The target is an HTH arsR-type domain-containing protein from Actinomycetes.

Target sequence: MPDSVSPSPHQLRALAHPARLRMLGLLRAHGPQTASSLAQQLGLNTGATSYHLRQLAQHGFIEDDPGRGNGRERWWRAKHTSTTVDAEEVSTPQERDQVEAYLQTVVTIYQQQLQRAVEERPLLPAPWRRASTFSDFHHRLTPEHAEQLTAKLEEWLSGLPEDDDPSAARFVVQISAFPYPGAVPPRDDLPEDDLPEDN

Starting minibinder sequence: MTKEELERKLASLQAQIRETRQQIHDLQMYWLHSNGPEEGTDEEEDERNYAALRALMRGLAQLHKRAWETKQAIKALS

Here is the predicted structure of the unmutated complex.
Amino acid sequence: MPDSVSPSPHQLRALAHPARLRMLGLLRAHGPQTASSLAQQLGLNTGATSYHLRQLAQHGFIEDDPGRGNGRERWWRAKHTSTTVDAEEVSTPQERDQVEAYLQTVVTIYQQQLQRAVEERPLLPAPWRRASTFSDFHHRLTPEHAEQLTAKLEEWLSGLPEDDDPSAARFVVQISAFPYPGAVPPRDDLPEDDLPEDN
Amino acid sequence: MTKEELERKLASLQAQIRETRQQIHDLQMYWLHSNGPEEGTDEEEDERNYAALRALMRGLAQLHKRAWETKQAIKALS
Repeated sequence: MPDSVSPSPHQLRALAHPARLRMLGLLRAHGPQTASSLAQQLGLNTGATSYHLRQLAQHGFIEDDPGRGNGRERWWRAKHTSTTVDAEEVSTPQERDQVEAYLQTVVTIYQQQLQRAVEERPLLPAPWRRASTFSDFHHRLTPEHAEQLTAKLEEWLSGLPEDDDPSAARFVVQISAFPYPGAVPPRDDLPEDDLPEDN
Repeated sequence: MTKEELERKLASLQAQIRETRQQIHDLQMYWLHSNGPEEGTDEEEDERNYAALRALMRGLAQLHKRAWETKQAIKALS
């Protein structure tokens, strides 16, 4: 399975639906599944789940898994392990809107996972509590150094080996790195259409 | 504009930011828990929800820009 995909902004539209982003995440984290299995995990009905899976397949994120079952139930697998957004591939206001909608959905899913993680933390055995972190770091960085930082983090995380041990569990690392909100002046070329006049 | 007028404008913009943020949240929670097209949700509804999200996000970005500009104007009067 290839490590990542850099979809077009049009393809990212499919992932702006939060249920579809969650389904893709489950397939990447746990391997091939059926609509019934995903529906149970997500609290959705099987028909709705099957519809979303077909949308993900149509947009190139998942495919049939021919190595499972005997044709009674369709098994789906992720085609890639991650999704990246290439800022240099965005050239129109519409394409920017599509990327931003995708990122909003990523944030929504990340918030839900983070909330669940903190709720479950008191239930974790001590080794897992010690391994878990809810940390933030603040540094003064130029845009160039910030870009170098994020590239290094992503490279390191993508290269981590998988443990083959009964004590291993799927461990999640979410990375969000950004200038402190409000600290950077807005760009001058932001479109101003559709904003209601105040006063 | 006086400093007081600018402060009232900033408060109004901040209220609109909070309201728009809530609308984005509500839309995404509705969308997340929607069962899809099983009972009349169709591609047209999905397209309407997507367009609404994009419009709310554009509006929110513009509100943040105007709030920042208003803050700079207040700072210039201090």

Nothing here is measured: every structure and outcome is a computed prediction.

The first variant, P37V, changes a proline in the loop between the binder's two helices, where it has no steady contact with the target. The predicted interaction keeps about the strength of the starting design, which remains the running best. Val37 also stays clear of the target, which probably explains the indifference.

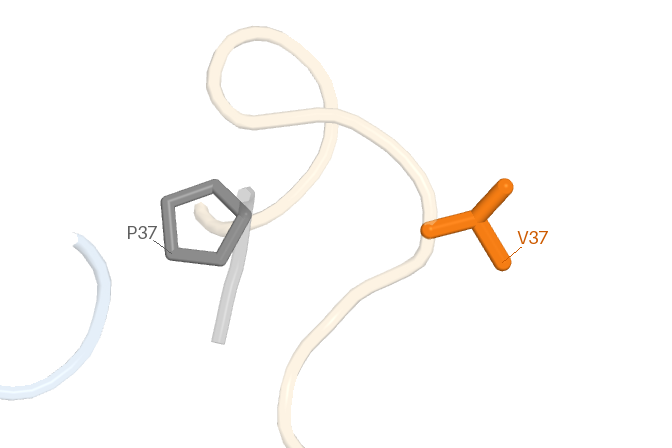
Close-up of P37V with the old binder laid onto the new pose, the old side chain gray and the new one orange; target residues, blue in close-ups, are too distant to be drawn here. In every panel, a dashed line is a polar contact in that particular model; only those that persist from model to model count as bonds in the text.

L13N+L53W changes the binder's Leu13, off the interface in helix 1, and Leu53, which rests against target Ala101 from helix 2. With these mutations, the binder is expected to bind worse. Trp53 spreads to target Ala16 and Gln104, while binder Gln28 loses its hydrogen bond to target Thr105. The bulky ring may disturb its neighbors, or Asn13, still off the interface, may destabilize its helix.

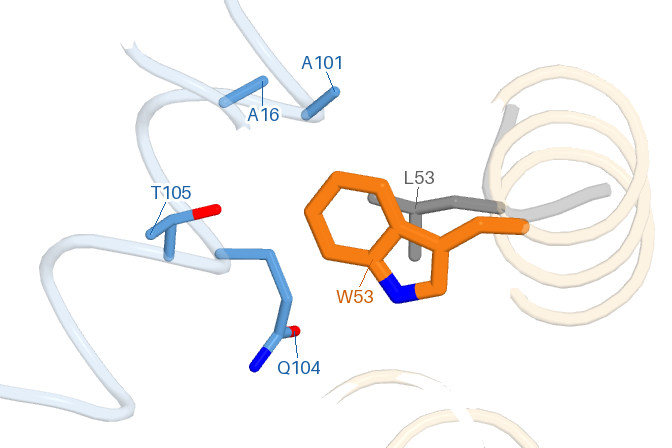
L53W among target Ala16, Ala101, Gln104 and Thr105.

I24L+A61I changes the binder's Ile24, which touches target Gln104 from helix 1, and Ala61, which grazes target Leu190 from helix 2. Against the running best, the pair is predicted to leave binding essentially unchanged. Leu24 keeps the same partner, as suits a conservative swap. Ile61 meets target Leu190 more fully, without evident benefit.

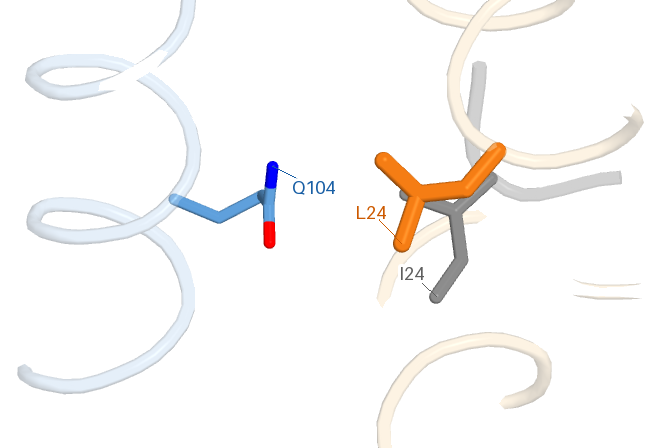
I24L beside target Gln104.

N35I+Q62M replaces two binder amides. Asn35, in the loop, hydrogen-bonds to the backbone of target Asn45. Gln62, in helix 2, bonds to the backbone of target Pro191 and touches Leu190, Glu192 and Leu195. In the model, this variant plausibly binds about the same. Both hydrogen bonds disappear, while Ile35 still touches target Asn45 and Met62 target Leu190, suggesting that neither bond is essential.

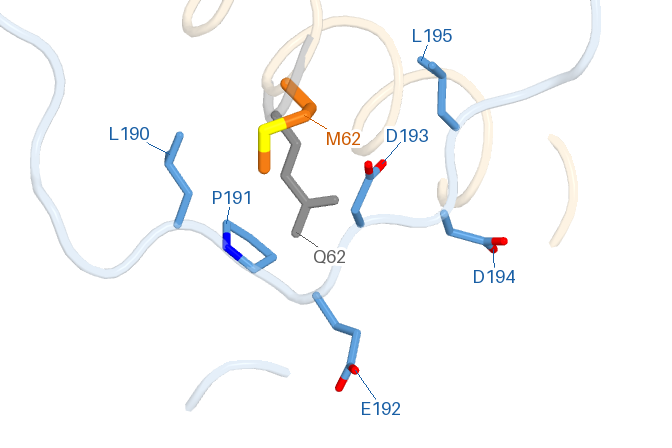
Q62M along the target stretch from Leu190 to Leu195.

Y50W enlarges a ring on binder helix 2 that lies against target Arg13, Ala16, Gln98 and Ala101. Its predicted binding is probably indistinguishable from that of the running best. Trp50 trades target Ala16 for Asp97 and keeps the other partners, so this surface seems to accept either aromatic.

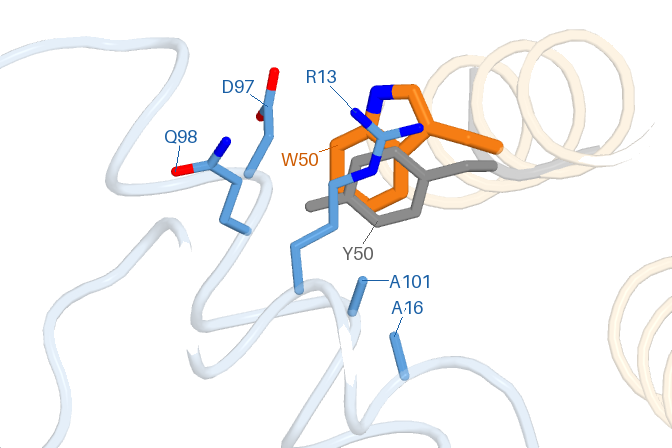
Y50W with target Arg13, Ala16, Asp97, Gln98 and Ala101.

G36Y+L53H changes the binder's loop residue Gly36, which brushes target Ala48, and Leu53, next to target Ala101. The modelled interaction stays about as strong as the running best's. Tyr36 hydrogen-bonds to target His17 and leans on Ala48 and His52, while binder His53 touches target Ala101 and Gln104. The added contacts do not explain the flat result, and the starting design stays in place.

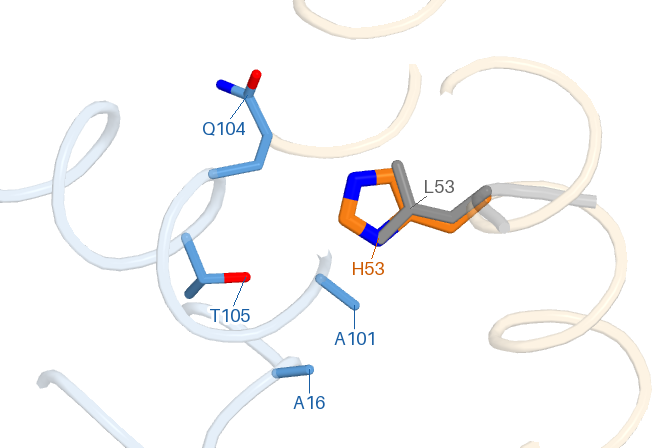
L53H with target Ala16, Ala101, Gln104 and Thr105.

W31M replaces a tryptophan on binder helix 1 that covers target Ala16, His17 and Pro18 and hydrogen-bonds to the histidine. If this mutation is made, the binder is predicted to bind far better, and the variant becomes the running best. Met31 touches only target His17 and Pro18, without the hydrogen bond, and binder Asp46 now rests against target Tyr51. The gain belongs to this mutation alone. A slim, flexible side chain may fit where a rigid indole is crowded, letting the binder settle more comfortably.

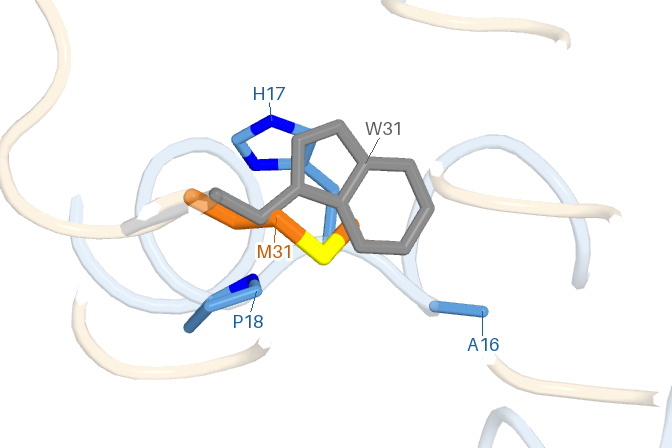
W31M against target Ala16, His17 and Pro18.

With Met31 carried forward, A61Y+K65F changes the binder's Ala61, just within reach of target Leu190, and Lys65, which lies along target Pro186 and Leu190 from helix 2. The pair is predicted to leave affinity about where it was. Tyr61 hydrogen-bonds to target Asp194, and binder Phe65 keeps only target Pro186. Aromatic rings seem to gain little from this part of the target's proline-rich, acidic tail.

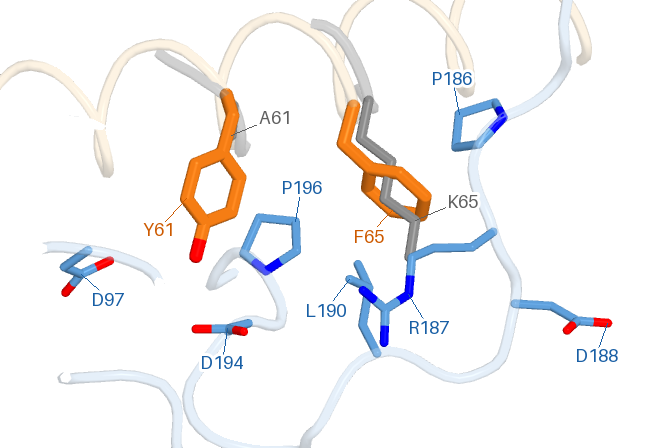
A61Y+K65F with target residues including Pro186, Leu190 and Asp194.

D46F+K65Q removes two charges from binder helix 2. Asp46 forms a salt bridge with target Arg20 and a hydrogen bond with Tyr51, while binder Lys65 touches target Pro186 and Leu190. With both mutations in place, the modelled binder plausibly binds worse. Phe46 lies against target Arg13 and His17 instead, and binder Gln65 retains target Pro186. Losing the aspartate's polar partners is a likely cause, though the mutations are not tested separately.

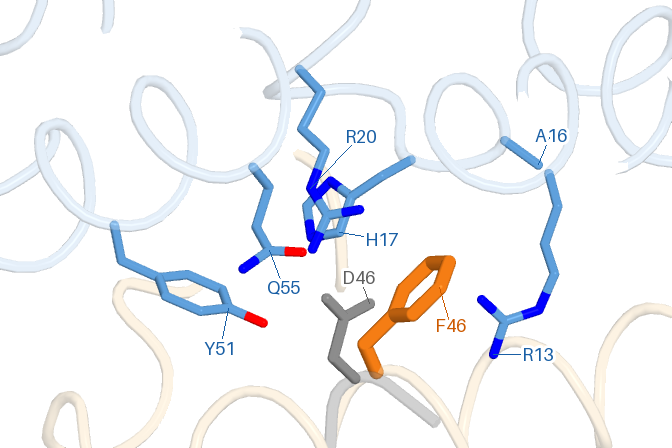
D46F with target residues including Arg13, His17, Arg20 and Tyr51.

M57H+Q62K changes the binder's Met57, which reaches from helix 2 to target Glu100, Ala101 and Gln104, and Gln62, now touching target Leu190 and Asp193 and bonded to the Pro191 backbone. The prediction is that binding is probably far looser than in the running best. His57 keeps only target Glu100, binder Lys62 moves to target Leu195, and binder Leu53 loses target Ala101. Since position 62 tolerated methionine earlier, suspicion falls on the polar histidine, a poor cover for an alanine methyl group, although the lysine may contribute.

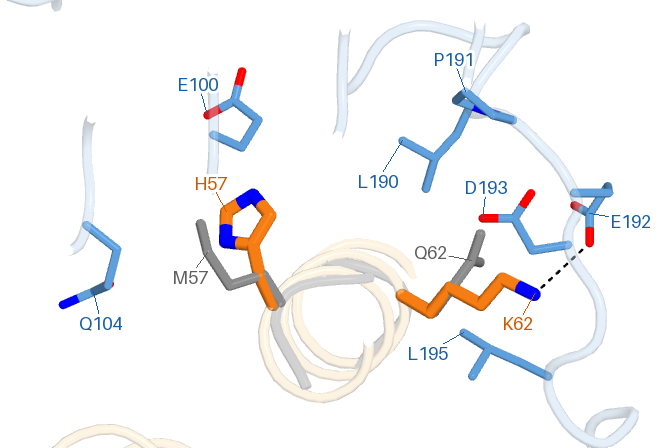
M57H+Q62K with target residues including Glu100, Gln104, Pro191 and Leu195.

D42F+M57L changes the binder's Asp42, early in helix 2 and without a steady partner, and Met57, over target Glu100, Ala101 and Gln104. The computed interaction gains strength, and this variant becomes the running best. Phe42 makes a new patch with target Gly47, Ala48 and Tyr51, where small residues leave room for a ring. Binder Leu57 keeps target Ala101 and Gln104. Burying new nonpolar surface and fitting a compact, helix-friendly leucine could both help, but their shares are unknown.

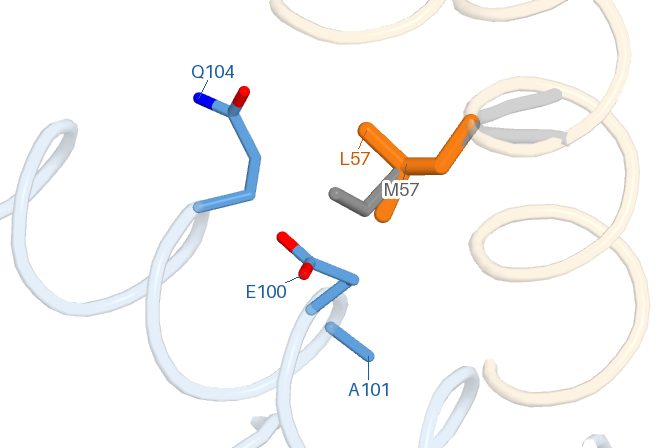
M57L facing target Glu100, Ala101 and Gln104.

On the design carrying Met31, Phe42 and Leu57, E47Q+R58Y alters two salt bridges from helix 2: binder Glu47 to target Arg13, and binder Arg58 to target Asp97. With these mutations, the binder is expected to bind about equally well. Gln47 hydrogen-bonds to the same arginine, and Tyr58 shifts to target Asp193. These substitute contacts may offset the lost charge pairs.

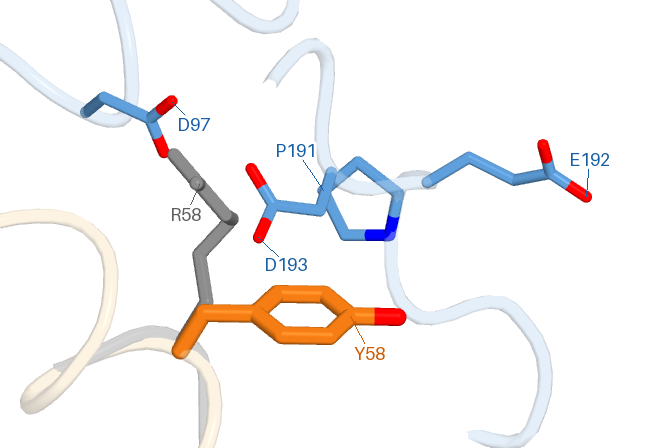
R58Y with target Asp97, Pro191, Glu192 and Asp193.

F42I+R66E changes the binder's Phe42, on target Gly47, Ala48 and Tyr51, and its Arg66, late in helix 2, which touches target Leu195 and pairs with Asp198. Against the running best, binding is predicted to be roughly unchanged. Ile42 still covers target Ala48 and Tyr51, so a branched hydrophobe may suffice there. Binder Glu66 has no steady contact and Gln62 also lets go of the tail, suggesting that this region contributes little.

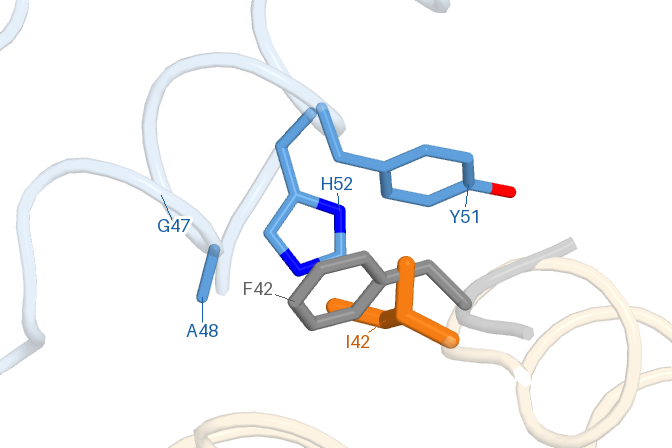
F42I beside target Gly47, Ala48, Tyr51 and His52.

Y50I removes the binder ring that now lies against target Arg13 and Ala16. In the model, the binder plausibly holds the target about as well as before. Ile50 touches only the arginine, and binder Glu47 loses its salt bridge to that residue. Position 50 apparently does not need an aromatic.

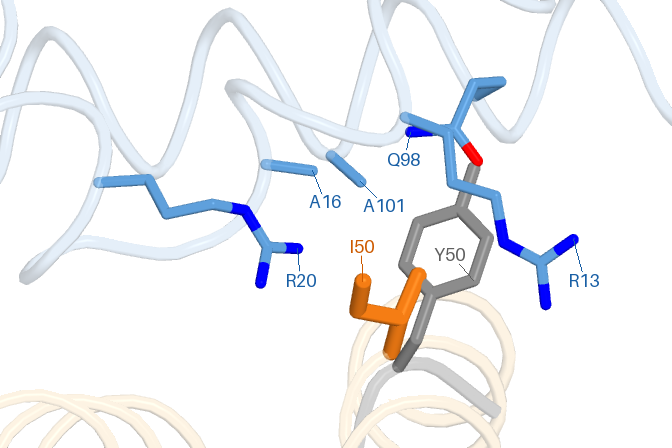
Y50I with target Arg13, Ala16, Arg20, Gln98 and Ala101.

R54V+K65I replaces two long, positive side chains on binder helix 2: Arg54, against target Asp97, and Lys65, against target Pro186 and Leu190. Predicted binding is probably tighter, and both mutations join the running best. Val54 still touches target Asp97, whereas binder Ile65 only skims target Leu195. The contacts do not explain the gain, and neither mutation can be credited alone.

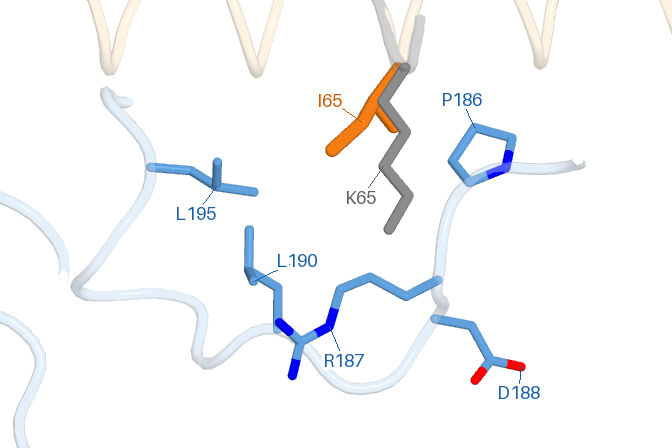
K65I with target residues including Pro186, Leu190 and Leu195.

E43A+L57A trims two residues of binder helix 2: Glu43, on target Tyr51, and Leu57, on target Ala101 and Gln104. The modelled interaction loses strength against the running best. Ala43 hardly reaches the tyrosine, and Ala57 touches only target Glu100. As with histidine, position 57 gives up target Ala101 and Gln104, here probably because it is too short, though the loss at position 43 may also matter.

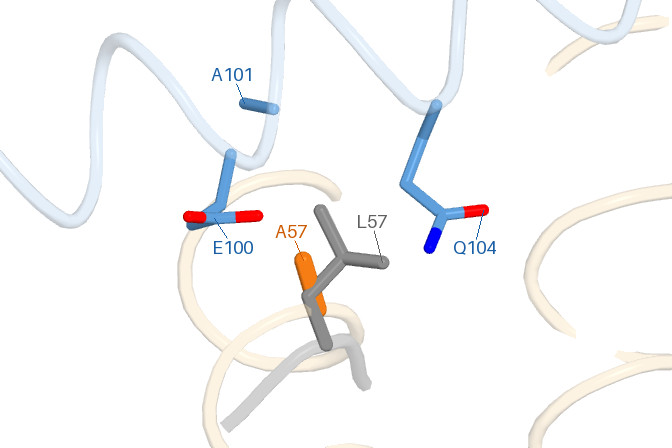
L57A facing target Glu100, Ala101 and Gln104.

Q28H+L57H changes the binder's Gln28, which hydrogen-bonds from helix 1 to target Thr105 and Thr108, and Leu57, over target Ala101 and Gln104. If both mutations are made, the binder is expected to bind worse. His28 preserves those hydrogen bonds and also reaches target Pro18 and Gln104, while binder Ile24 loses target Gln104. Binder His57 again touches only target Glu100, making it the likelier cause, although position 57 is never changed alone.

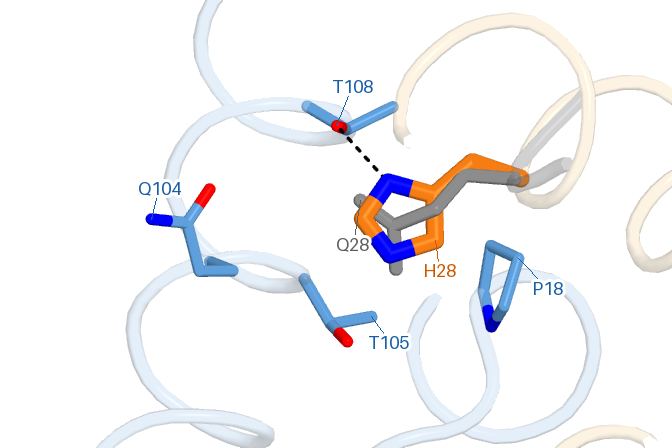
Q28H with target Pro18, Gln104, Thr105 and Thr108.

The best design overall carries W31M+D42F+R54V+M57L+K65I. It is predicted to bind far better than the start, with a confidently modelled interface.

Final sequence: MTKEELERKLASLQAQIRETRQQIHDLQMYMLHSNGPEEGTFEEEDERNYAALVALLRGLAQLHIRAWETKQAIKALS

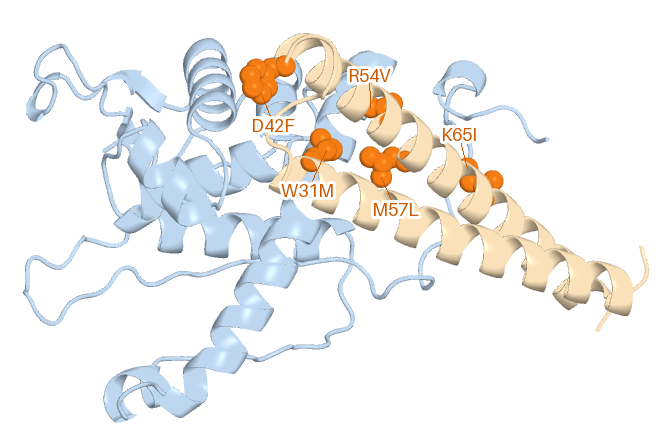
The whole final complex, with the target pale blue, the binder pale orange and the side chains that differ from the start as orange spheres.

For this target, the predictions favor nonpolar side chains sized to their sites. The clearest preference is methionine over tryptophan at binder position 31, against target His17 and Pro18. Paired mutations point to a medium-sized hydrophobe such as leucine at binder position 57, covering target Ala101 and Gln104, and to phenylalanine or isoleucine at position 42, over target Ala48 and Tyr51. Binder Val54 and Ile65 are favored together, for unclear reasons.

Around these sites, the favored design keeps binder Asp46 paired with target Arg20 and Tyr51, and binder Gln28 hydrogen-bonded to target Thr105 and Thr108. Binder position 50 is permissive, and extra contacts with the target's tail bring no clear predicted reward. With the caution that each comes from a paired change, the predictions disfavor histidine or alanine at binder position 57, phenylalanine at position 46, and tryptophan at position 53 combined with asparagine at position 13.